The binder covered a largely helical surface near the N-terminus of the Mu-like prophage protein gp16 from Chromatiaceae. Nonpolar side chains lay there beside a histidine and a cluster of polar and charged groups, with a proline-rich loop along one edge. Nothing was measured in a lab: the structures were computed, and each outcome was a model's judgment of the interface.

Target sequence: MDREIVYIHIAKQALGLDDATYRAMLQRIGGVSSSAKLNGAQRAALLAEFRAAGWKPTPPKRAGRGPRADALARKALLRKVQALLADQQLPWSYAEAIVRRQRGLSADTRCPVELIDAEQARGLIAALSRRQRKTRAATPEPTA

Starting binder: SEEEEERRRMIIRVLSWLLKLKRGEDLSESLSEEIAEFLDDMSEKQEEIYTELTRIMWEILYGEQ

Backbone model:
Amino acid sequence: MDREIVYIHIAKQALGLDDATYRAMLQRIGGVSSSAKLNGAQRAALLAEFRAAGWKPTPPKRAGRGPRADALARKALLRKVQALLADQQLPWSYAEAIVRRQRGLSADTRCPVELIDAEQARGLIAALSRRQRKTRAATPEPTA
Amino acid sequence: SEEEEERRRMIIRVLSWLLKLKRGEDLSESLSEEIAEFLDDMSEKQEEIYTELTRIMWEILYGEQ
């Protein structure tokens, strides 16, 4: 069942369905406005319609670092950013501002931190870590 | 904002959920329903984030084993 949630969204994107069309399909198949409310038979029916419309769940065959490794790296980097912000009592808007400055973007440009790549994440972490060390150096702690 | 912080928490939860799903680990039905609702919400309100999330989902489940 949980894989069907993923397949539904993958197929929606692959077929290029807009949200209004997608919601109309949910309403017709299950009388619902969200895929979370479909039962197993209804999810299967939706996926069958996607396949009939030409969706083919064909995985890429390229060699190299796998998407699992990239997902783990992204998760770990975002968790590290979250921990550094929490330790210093800083909001996510502070992190966004750092990324914006590092990219040379204007103050009005949205820079969603959740979409940054690994290099941008490392640059952000380095900046937050430098700030943390500077704060600790101003109040050195003795070894217990 | 608080809405942006909650969105970021949910994205981390989606990534964790995807990795468990790939590994065949047991997932709570209530968590899976929250994920499905979040993805539907992003489909409507945050198309760039939704597009990136679906790309990641494809790569995790159908990429290299």
């Amino acid at each position: 069942m949980d894989r069907e949630i993923v397949y539904i969204h993958i197929a929606k994107q692959a077929l290029g369905l807009d949200d209004a069309t997608y919601r109309a399909m949910l309403q017709r198949i299950g009388g619902v406005s969200s895929s979370a409310k479909l039962n197993g038979a209804q999810r299967a029916a939706l996926l069958a319609e996607f396949r009939a419309a030409g969706w083919k769940p064909t995985p890429p065959k390229r060699a190299g670092r796998g998407p699992r490794a990239d997902a783990l790296a992204r998760k770990a980097l975002l968790r590290k950013v979250q921990a550094l912000l929490a330790d210093q009592q800083l909001p996510w808007s502070y992190a966004e501002a750092i990324v914006r400055r590092q990219r040379g973007l204007s103050a009005d440009t949205r820079c969603p931190v959740e979409l940054i790549d690994a290099e941008q994440a490392r640059g952000l972490i380095a900046a937050l870590s430098r700030r943390q060390r500077k704060t600790r150096a101003a109040t050195p702690e003795p070894t217990a | 904002s608080e809405e942006e912080e909650e969105r970021r928490r949910m994205i981390i939860r989606v990534l964790s959920w995807l990795l468990k799903l790939k590994r065949g680990e047991d997932l709570s039905e209530s968590l899976s329903e929250e994920i499905a609702e979040f993805l539907d919400d992003m489909s409507e309100k945050q198309e760039e984030i939704y597009t990136e999330l679906t790309r990641i989902m494809w790569e995790i489940l159908y990429g290299e084993q």

The binder had 65 residues in three helices. Its first helix laid W17 and L21 against the target's N-terminal end, its second brought D40 to target Y22, S34 and S35, and its third ran along target V6, H9, I10 and Q13. The starting model also touched later parts of the target, including R74 and E114. Each mutant was made from the template, meaning the best design so far, and compared with it. All swaps were in the binder.

The first mutant, R55Q, had no clear predicted effect. Neither arginine nor glutamine at this third-helix position kept a lasting contact with the target, and the starting design remained the template.

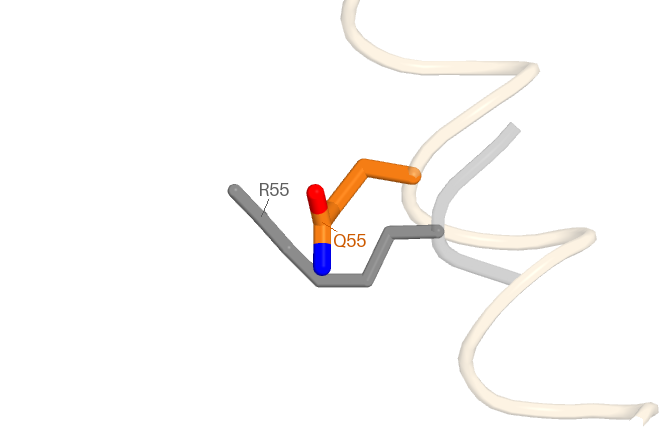
R55Q has no target residue near enough to draw; close-ups show the old side chain in gray, the new one in orange and target residues in blue. Each close-up shows one of several predicted models, with close polar atoms joined by dashes; the text follows the consensus of the predictions, so the two can differ.

E33W, in the second helix, performed about as well as the template in silico and was set aside. The glutamate had only grazed target A36, whereas tryptophan rested on it and hydrogen-bonded to its backbone. An added contact did not guarantee a gain.

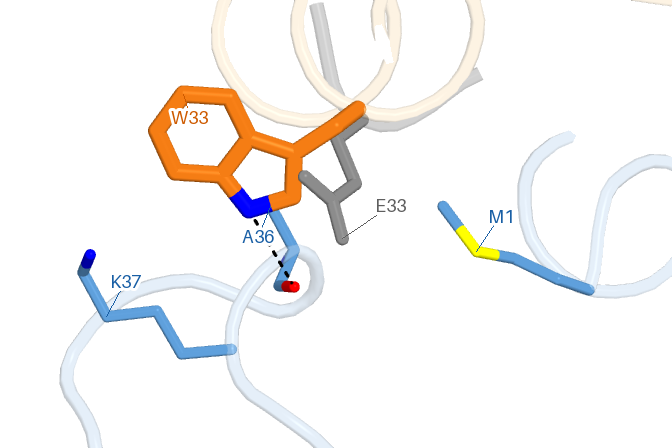
E33W is shown with target M1, A36 and K37.

S43Y+E59W was predicted to bind more weakly. In the second helix, S43 had hydrogen-bonded to target K12 and D19; tyrosine leaned on both and bonded to the backbone of target L17 and D19. In the third helix, position 59 lost its contact with target P67. The binder shifted, and its R8 lost a salt bridge to target E114. Either bulky ring could have been responsible.

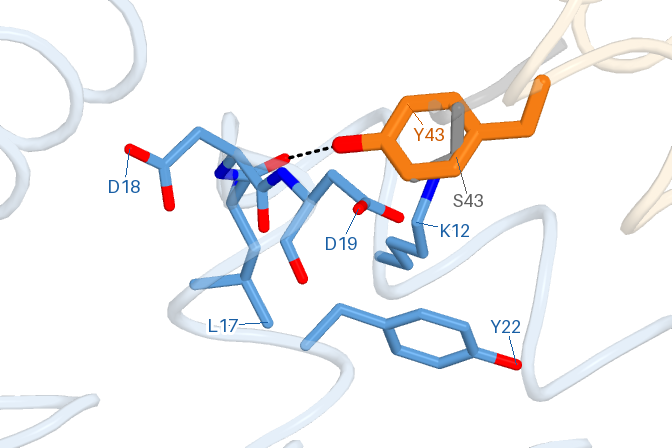
S43Y is shown with target K12, L17, D18, D19 and Y22.

For R55Q+Y62I the predicted effect was positive, and this mutant became the template. Near the end of the third helix, isoleucine kept the tyrosine's contacts with target Y7, I10 and P59 and added P57 and T58. Binder W58 gained a hydrogen bond to the backbone of target T58, while Q55 only brushed target P60. Since R55Q alone had been neutral, Y62I probably made the difference, perhaps because a compact, branched side chain nestled better against the proline-rich loop.

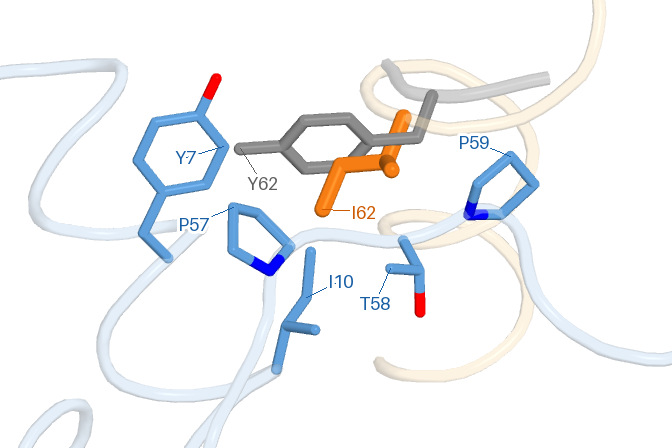
Y62I is shown with target Y7, I10, P57, T58 and P59.

Y50Q underperformed by a wide margin in silico. This third-helix tyrosine had hydrogen-bonded to target H9 and lain against H9, K12 and Q13. Glutamine engaged only target Q13, and the binder moved. It could still form a hydrogen bond, but apparently could not replace the ring's reach and broad surface.

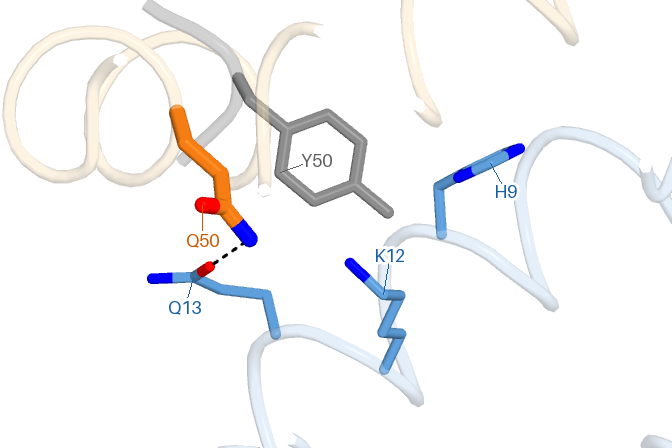
Y50Q is shown with target H9, K12 and Q13.

M57L+L61M left the prediction essentially unchanged and was not kept. On the third helix, L57 touched target V6 and I10 as methionine had, and M61 extended beyond target V6 to R3, Y7 and I10. Binder W17 and L21 lost some contacts, however, so the packing may simply have been redistributed.

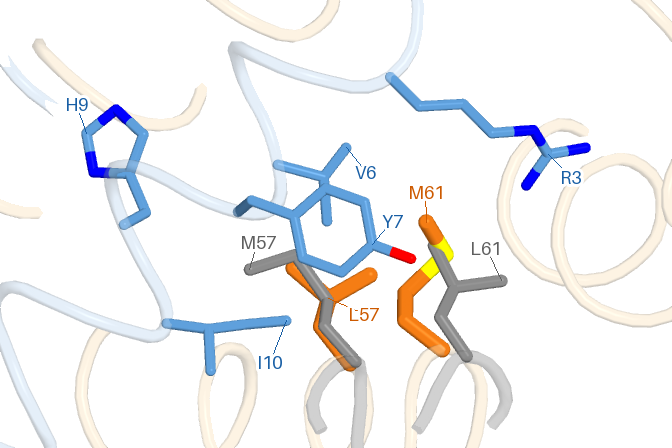
L61M and M57L are shown with target R3, V6, Y7, H9 and I10.

E29Q+E47I was expected to hurt greatly, and the binder could no longer be placed reliably. E29, in the second helix, had scarcely reached target M1, and E47, in the third, had no regular partner on the target. Both swaps removed a negative charge, but the contacts did not explain the loss.

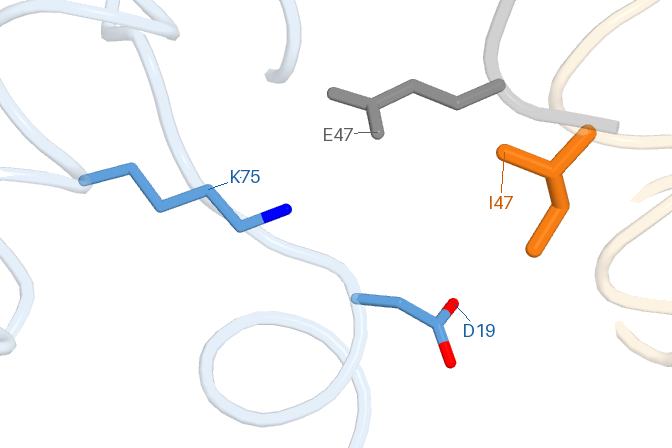
E47I, laid onto the earlier pose, is shown with target D19 and K75.

The predicted effect of S32P+T54Q was strongly negative, with no trustworthy binding arrangement. S32 had hydrogen-bonded to target D2, and T54 had rested on target H9 and Q13. Proline removed a hydroxyl and may have distorted the second helix, while glutamine may have been too long for its place on the third. The two effects could not be separated.

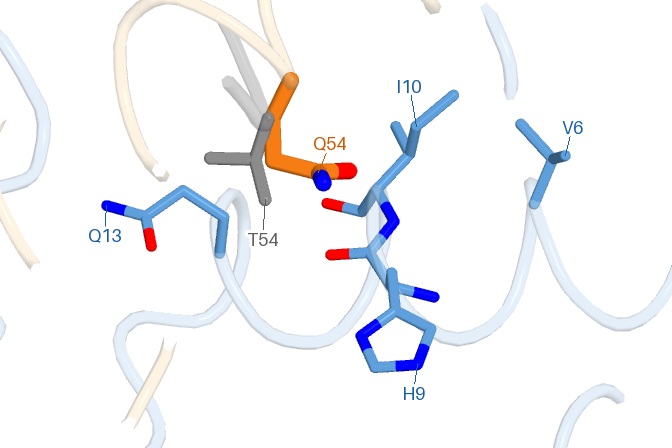
T54Q is shown with target V6, H9, I10 and Q13.

S43Q+T54V came out level with the template in silico and was not adopted. Q43 kept a hydrogen bond to target K12 but lost the one to D19. V54 retained target H9 and Q13 and also reached I10. A tie like this could mean two inert swaps or two that cancelled.

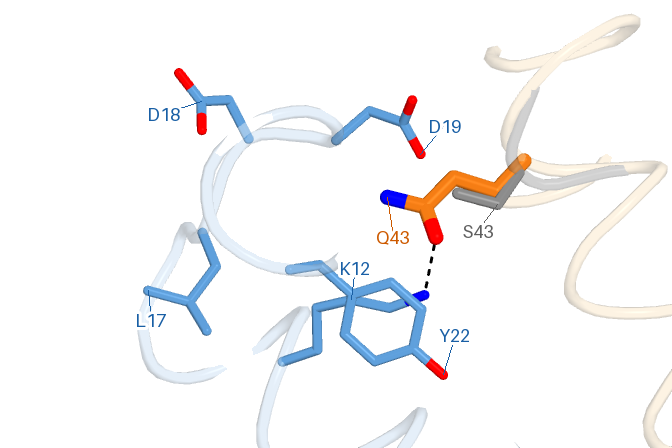
S43Q is shown with target K12, L17, D18, D19 and Y22.

T54V alone was predicted to bind more tightly and was carried forward. Valine has threonine's shape with a methyl in place of the hydroxyl, which plausibly suited its new contact with the nonpolar target I10. The gain came even though binder Y50 lost some packing. It also suggested that S43Q had masked the benefit in the previous mutant.

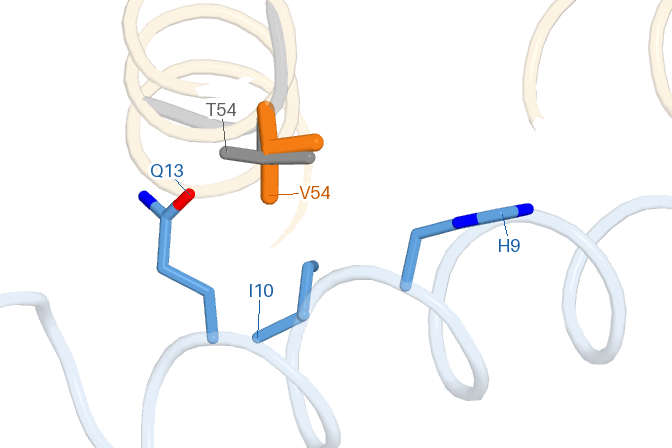
T54V is shown with target H9, I10 and Q13.

With R9L, predicted binding became much weaker. Neither side chain at this first-helix position held a consistent target contact, and the loss of binder L61's contact with target Y7 hardly accounted for the result. The arginine may have supported the binder's own fold.

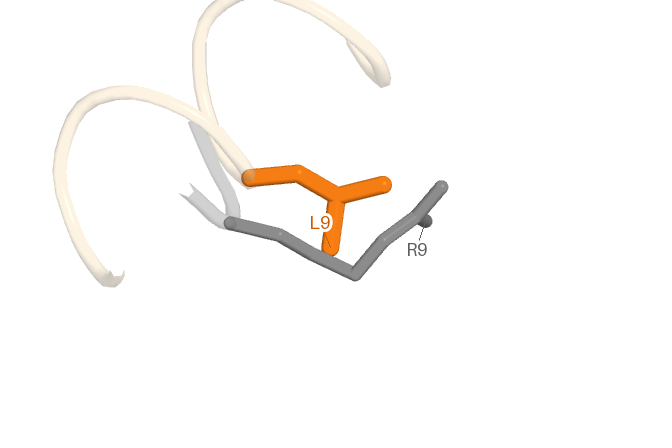
R9L is shown with no target residue near enough to draw.

E33W+S43G outperformed the template in silico and replaced it. Tryptophan lay against target A36, which the glutamate had only skimmed. Glycine gave up the serine's hydrogen bonds to target K12 and D19, and binder Y50 regained its packing against target K12. E33W had been neutral in the starting design, hinting that the room left by glycine mattered, but neither swap was tested alone on this template.

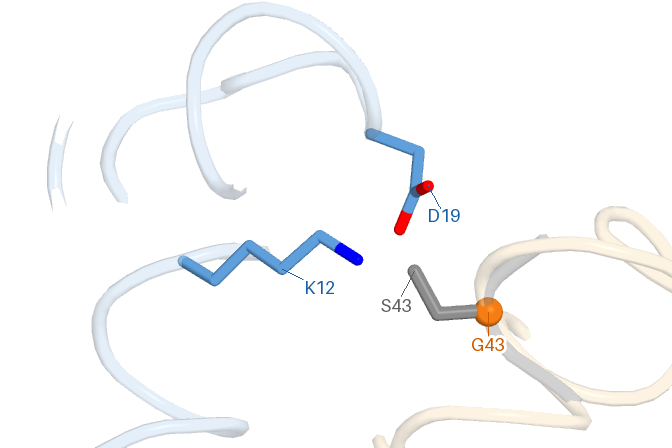
S43G is shown with target K12 and D19.

E29M+D40L had a large negative predicted effect and left the binder's position uncertain. E29 had been marginal to the interface, but D40 had hydrogen-bonded to target Y22, S34 and S35 and sat against R23. Leucine could not supply the carboxylate's bonds to those hydroxyls. That was a likely cause, though position 29 had also been changed in an earlier steep loss.

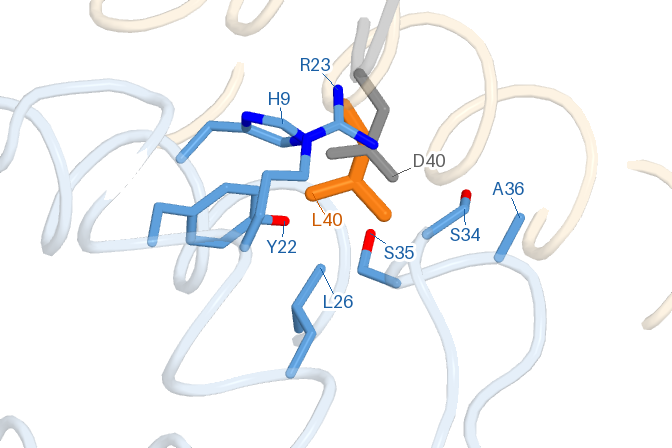
D40L, laid onto the earlier pose, is shown with target H9, Y22, R23, L26, S34, S35 and A36.

T51A+E59P was predicted to bind far more weakly. A backbone hydrogen bond between T51 and target Q13 disappeared, as did E59's contact with target P60, and the binder shifted. Proline may have disrupted the third helix beside W58, which lost touch with target A14, although T51A could have contributed.

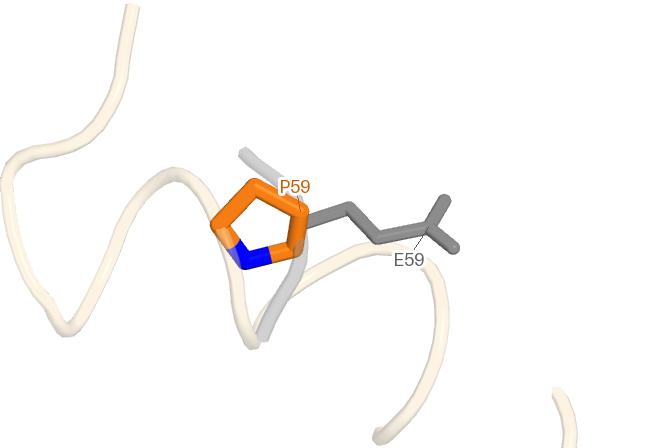
E59P is shown with no target residue near enough to draw.

Y50D was expected to hurt severely, and no dependable complex emerged. The tyrosine had hydrogen-bonded to target H9 and pressed against H9 and K12. A short, charged aspartate presumably could neither span that distance nor cover that surface.

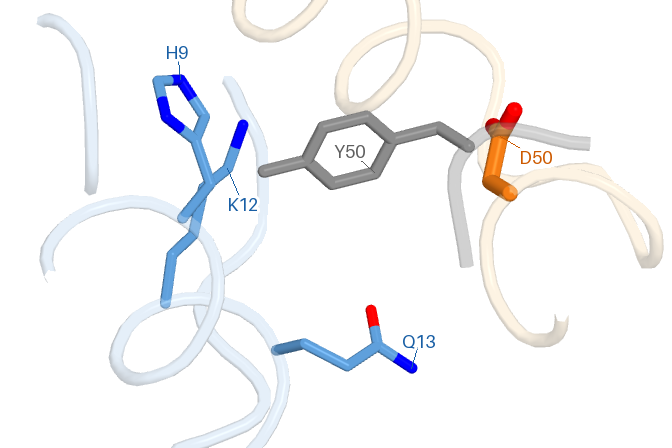
Y50D is shown with target H9, K12 and Q13.

In silico, Y50S+E59L underperformed badly. Serine lost the tyrosine's hold on target H9 and K12 and only grazed Q13, while leucine failed to keep the contact with target P60. The binder shifted. Losing the ring was the likelier cause, given the single swaps at position 50, but E59L was not cleared.

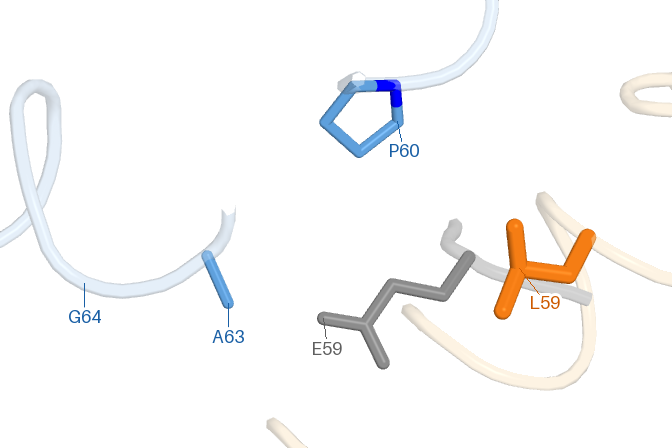
E59L is shown with target P60, A63 and G64.

For G43L+V54S, the predicted effect was sharply negative. Leucine filled the space beside target K12, D19 and Y22, serine kept target Q13 but lost H9, and binder Y50 came away from target K12. Both swaps ran against earlier trends, putting bulk at position 43 and a hydroxyl back at 54, so either could have done the damage.

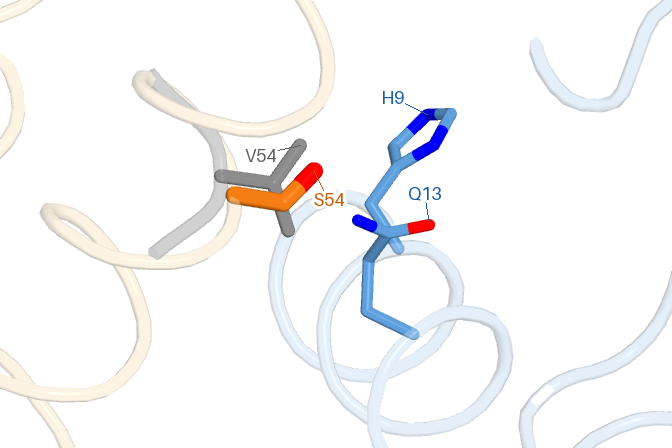
V54S is shown with target H9 and Q13.

Y50S+M57S was predicted to bind much more weakly, with no convincing placement on the target. In this template M57 only brushed target V6 and H9, so removing the tyrosine from target H9 and K12 seemed explanation enough. A small polar residue at 57 might also have loosened the helical bundle.

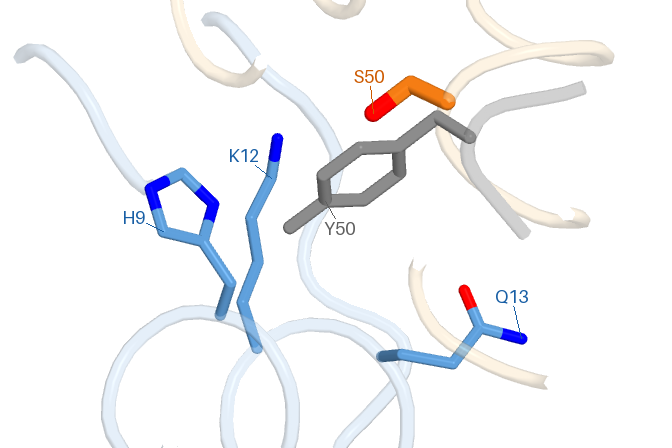
Y50S is shown with target H9, K12 and Q13.

D41L+E47D underperformed in silico. Position 41, in the second helix, only skimmed target R23 before and after, and position 47 remained without a stable partner. Elsewhere, binder I12 and L15 gained contacts around target R74, K75 and L78, while binder L18, Y50 and L61 lost theirs with target V6, K12 and Y7, respectively. The swapped residues' own contacts offered no explanation.

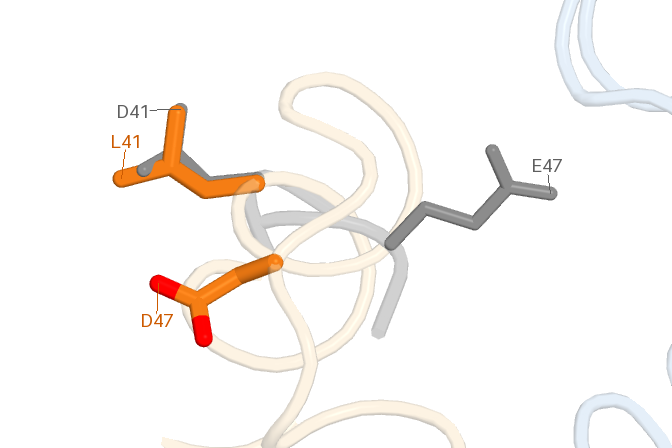
D41L and E47D are shown with no target residue near enough to draw.

The best design was therefore the template carrying E33W+S43G+T54V+R55Q+Y62I. It far outperformed the starting binder in silico, and its interface was predicted with confidence.

Final binder: SEEEEERRRMIIRVLSWLLKLKRGEDLSESLSWEIAEFLDDMGEKQEEIYTELVQIMWEILIGEQ

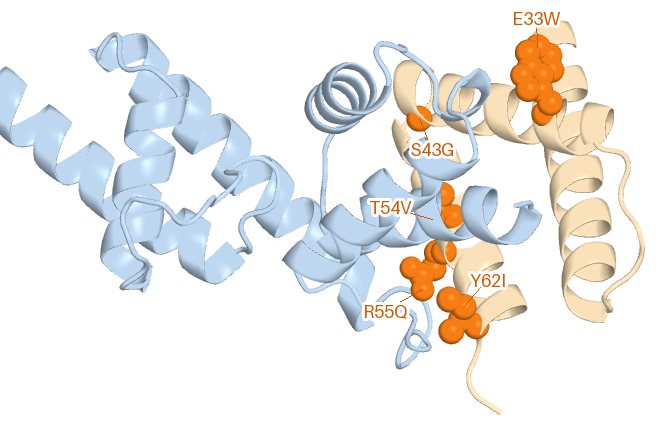
The whole final complex is shown with the target in pale blue, the binder in pale orange and the side chains that differ from the start as orange spheres.

Overall, the predictions favored a binder whose third helix presented a well-fitted, mostly nonpolar face to the target's first helix and proline-rich loop. They favored tyrosine at binder position 50 against target H9 and K12, where every mutant lacking it fell far behind. They preferred a small nonpolar valine at 54, beside target H9 and Q13, and probably isoleucine at 62, against target Y7, I10 and the loop. Binder W17, L21 and W58 supplied further packing, though they were never varied.

On the second helix, the evidence came mostly from paired swaps and was less certain. It favored keeping aspartate at 40 among target Y22, S34 and S35, serine at 32 beside target D2, and a very small residue at 43, with tryptophan at least tolerated at 33. The predictions argued against bulk at 43, polar side chains at 54 and prolines within the helices. They also warned against treating residues with little target contact, such as binder R9, as free to change.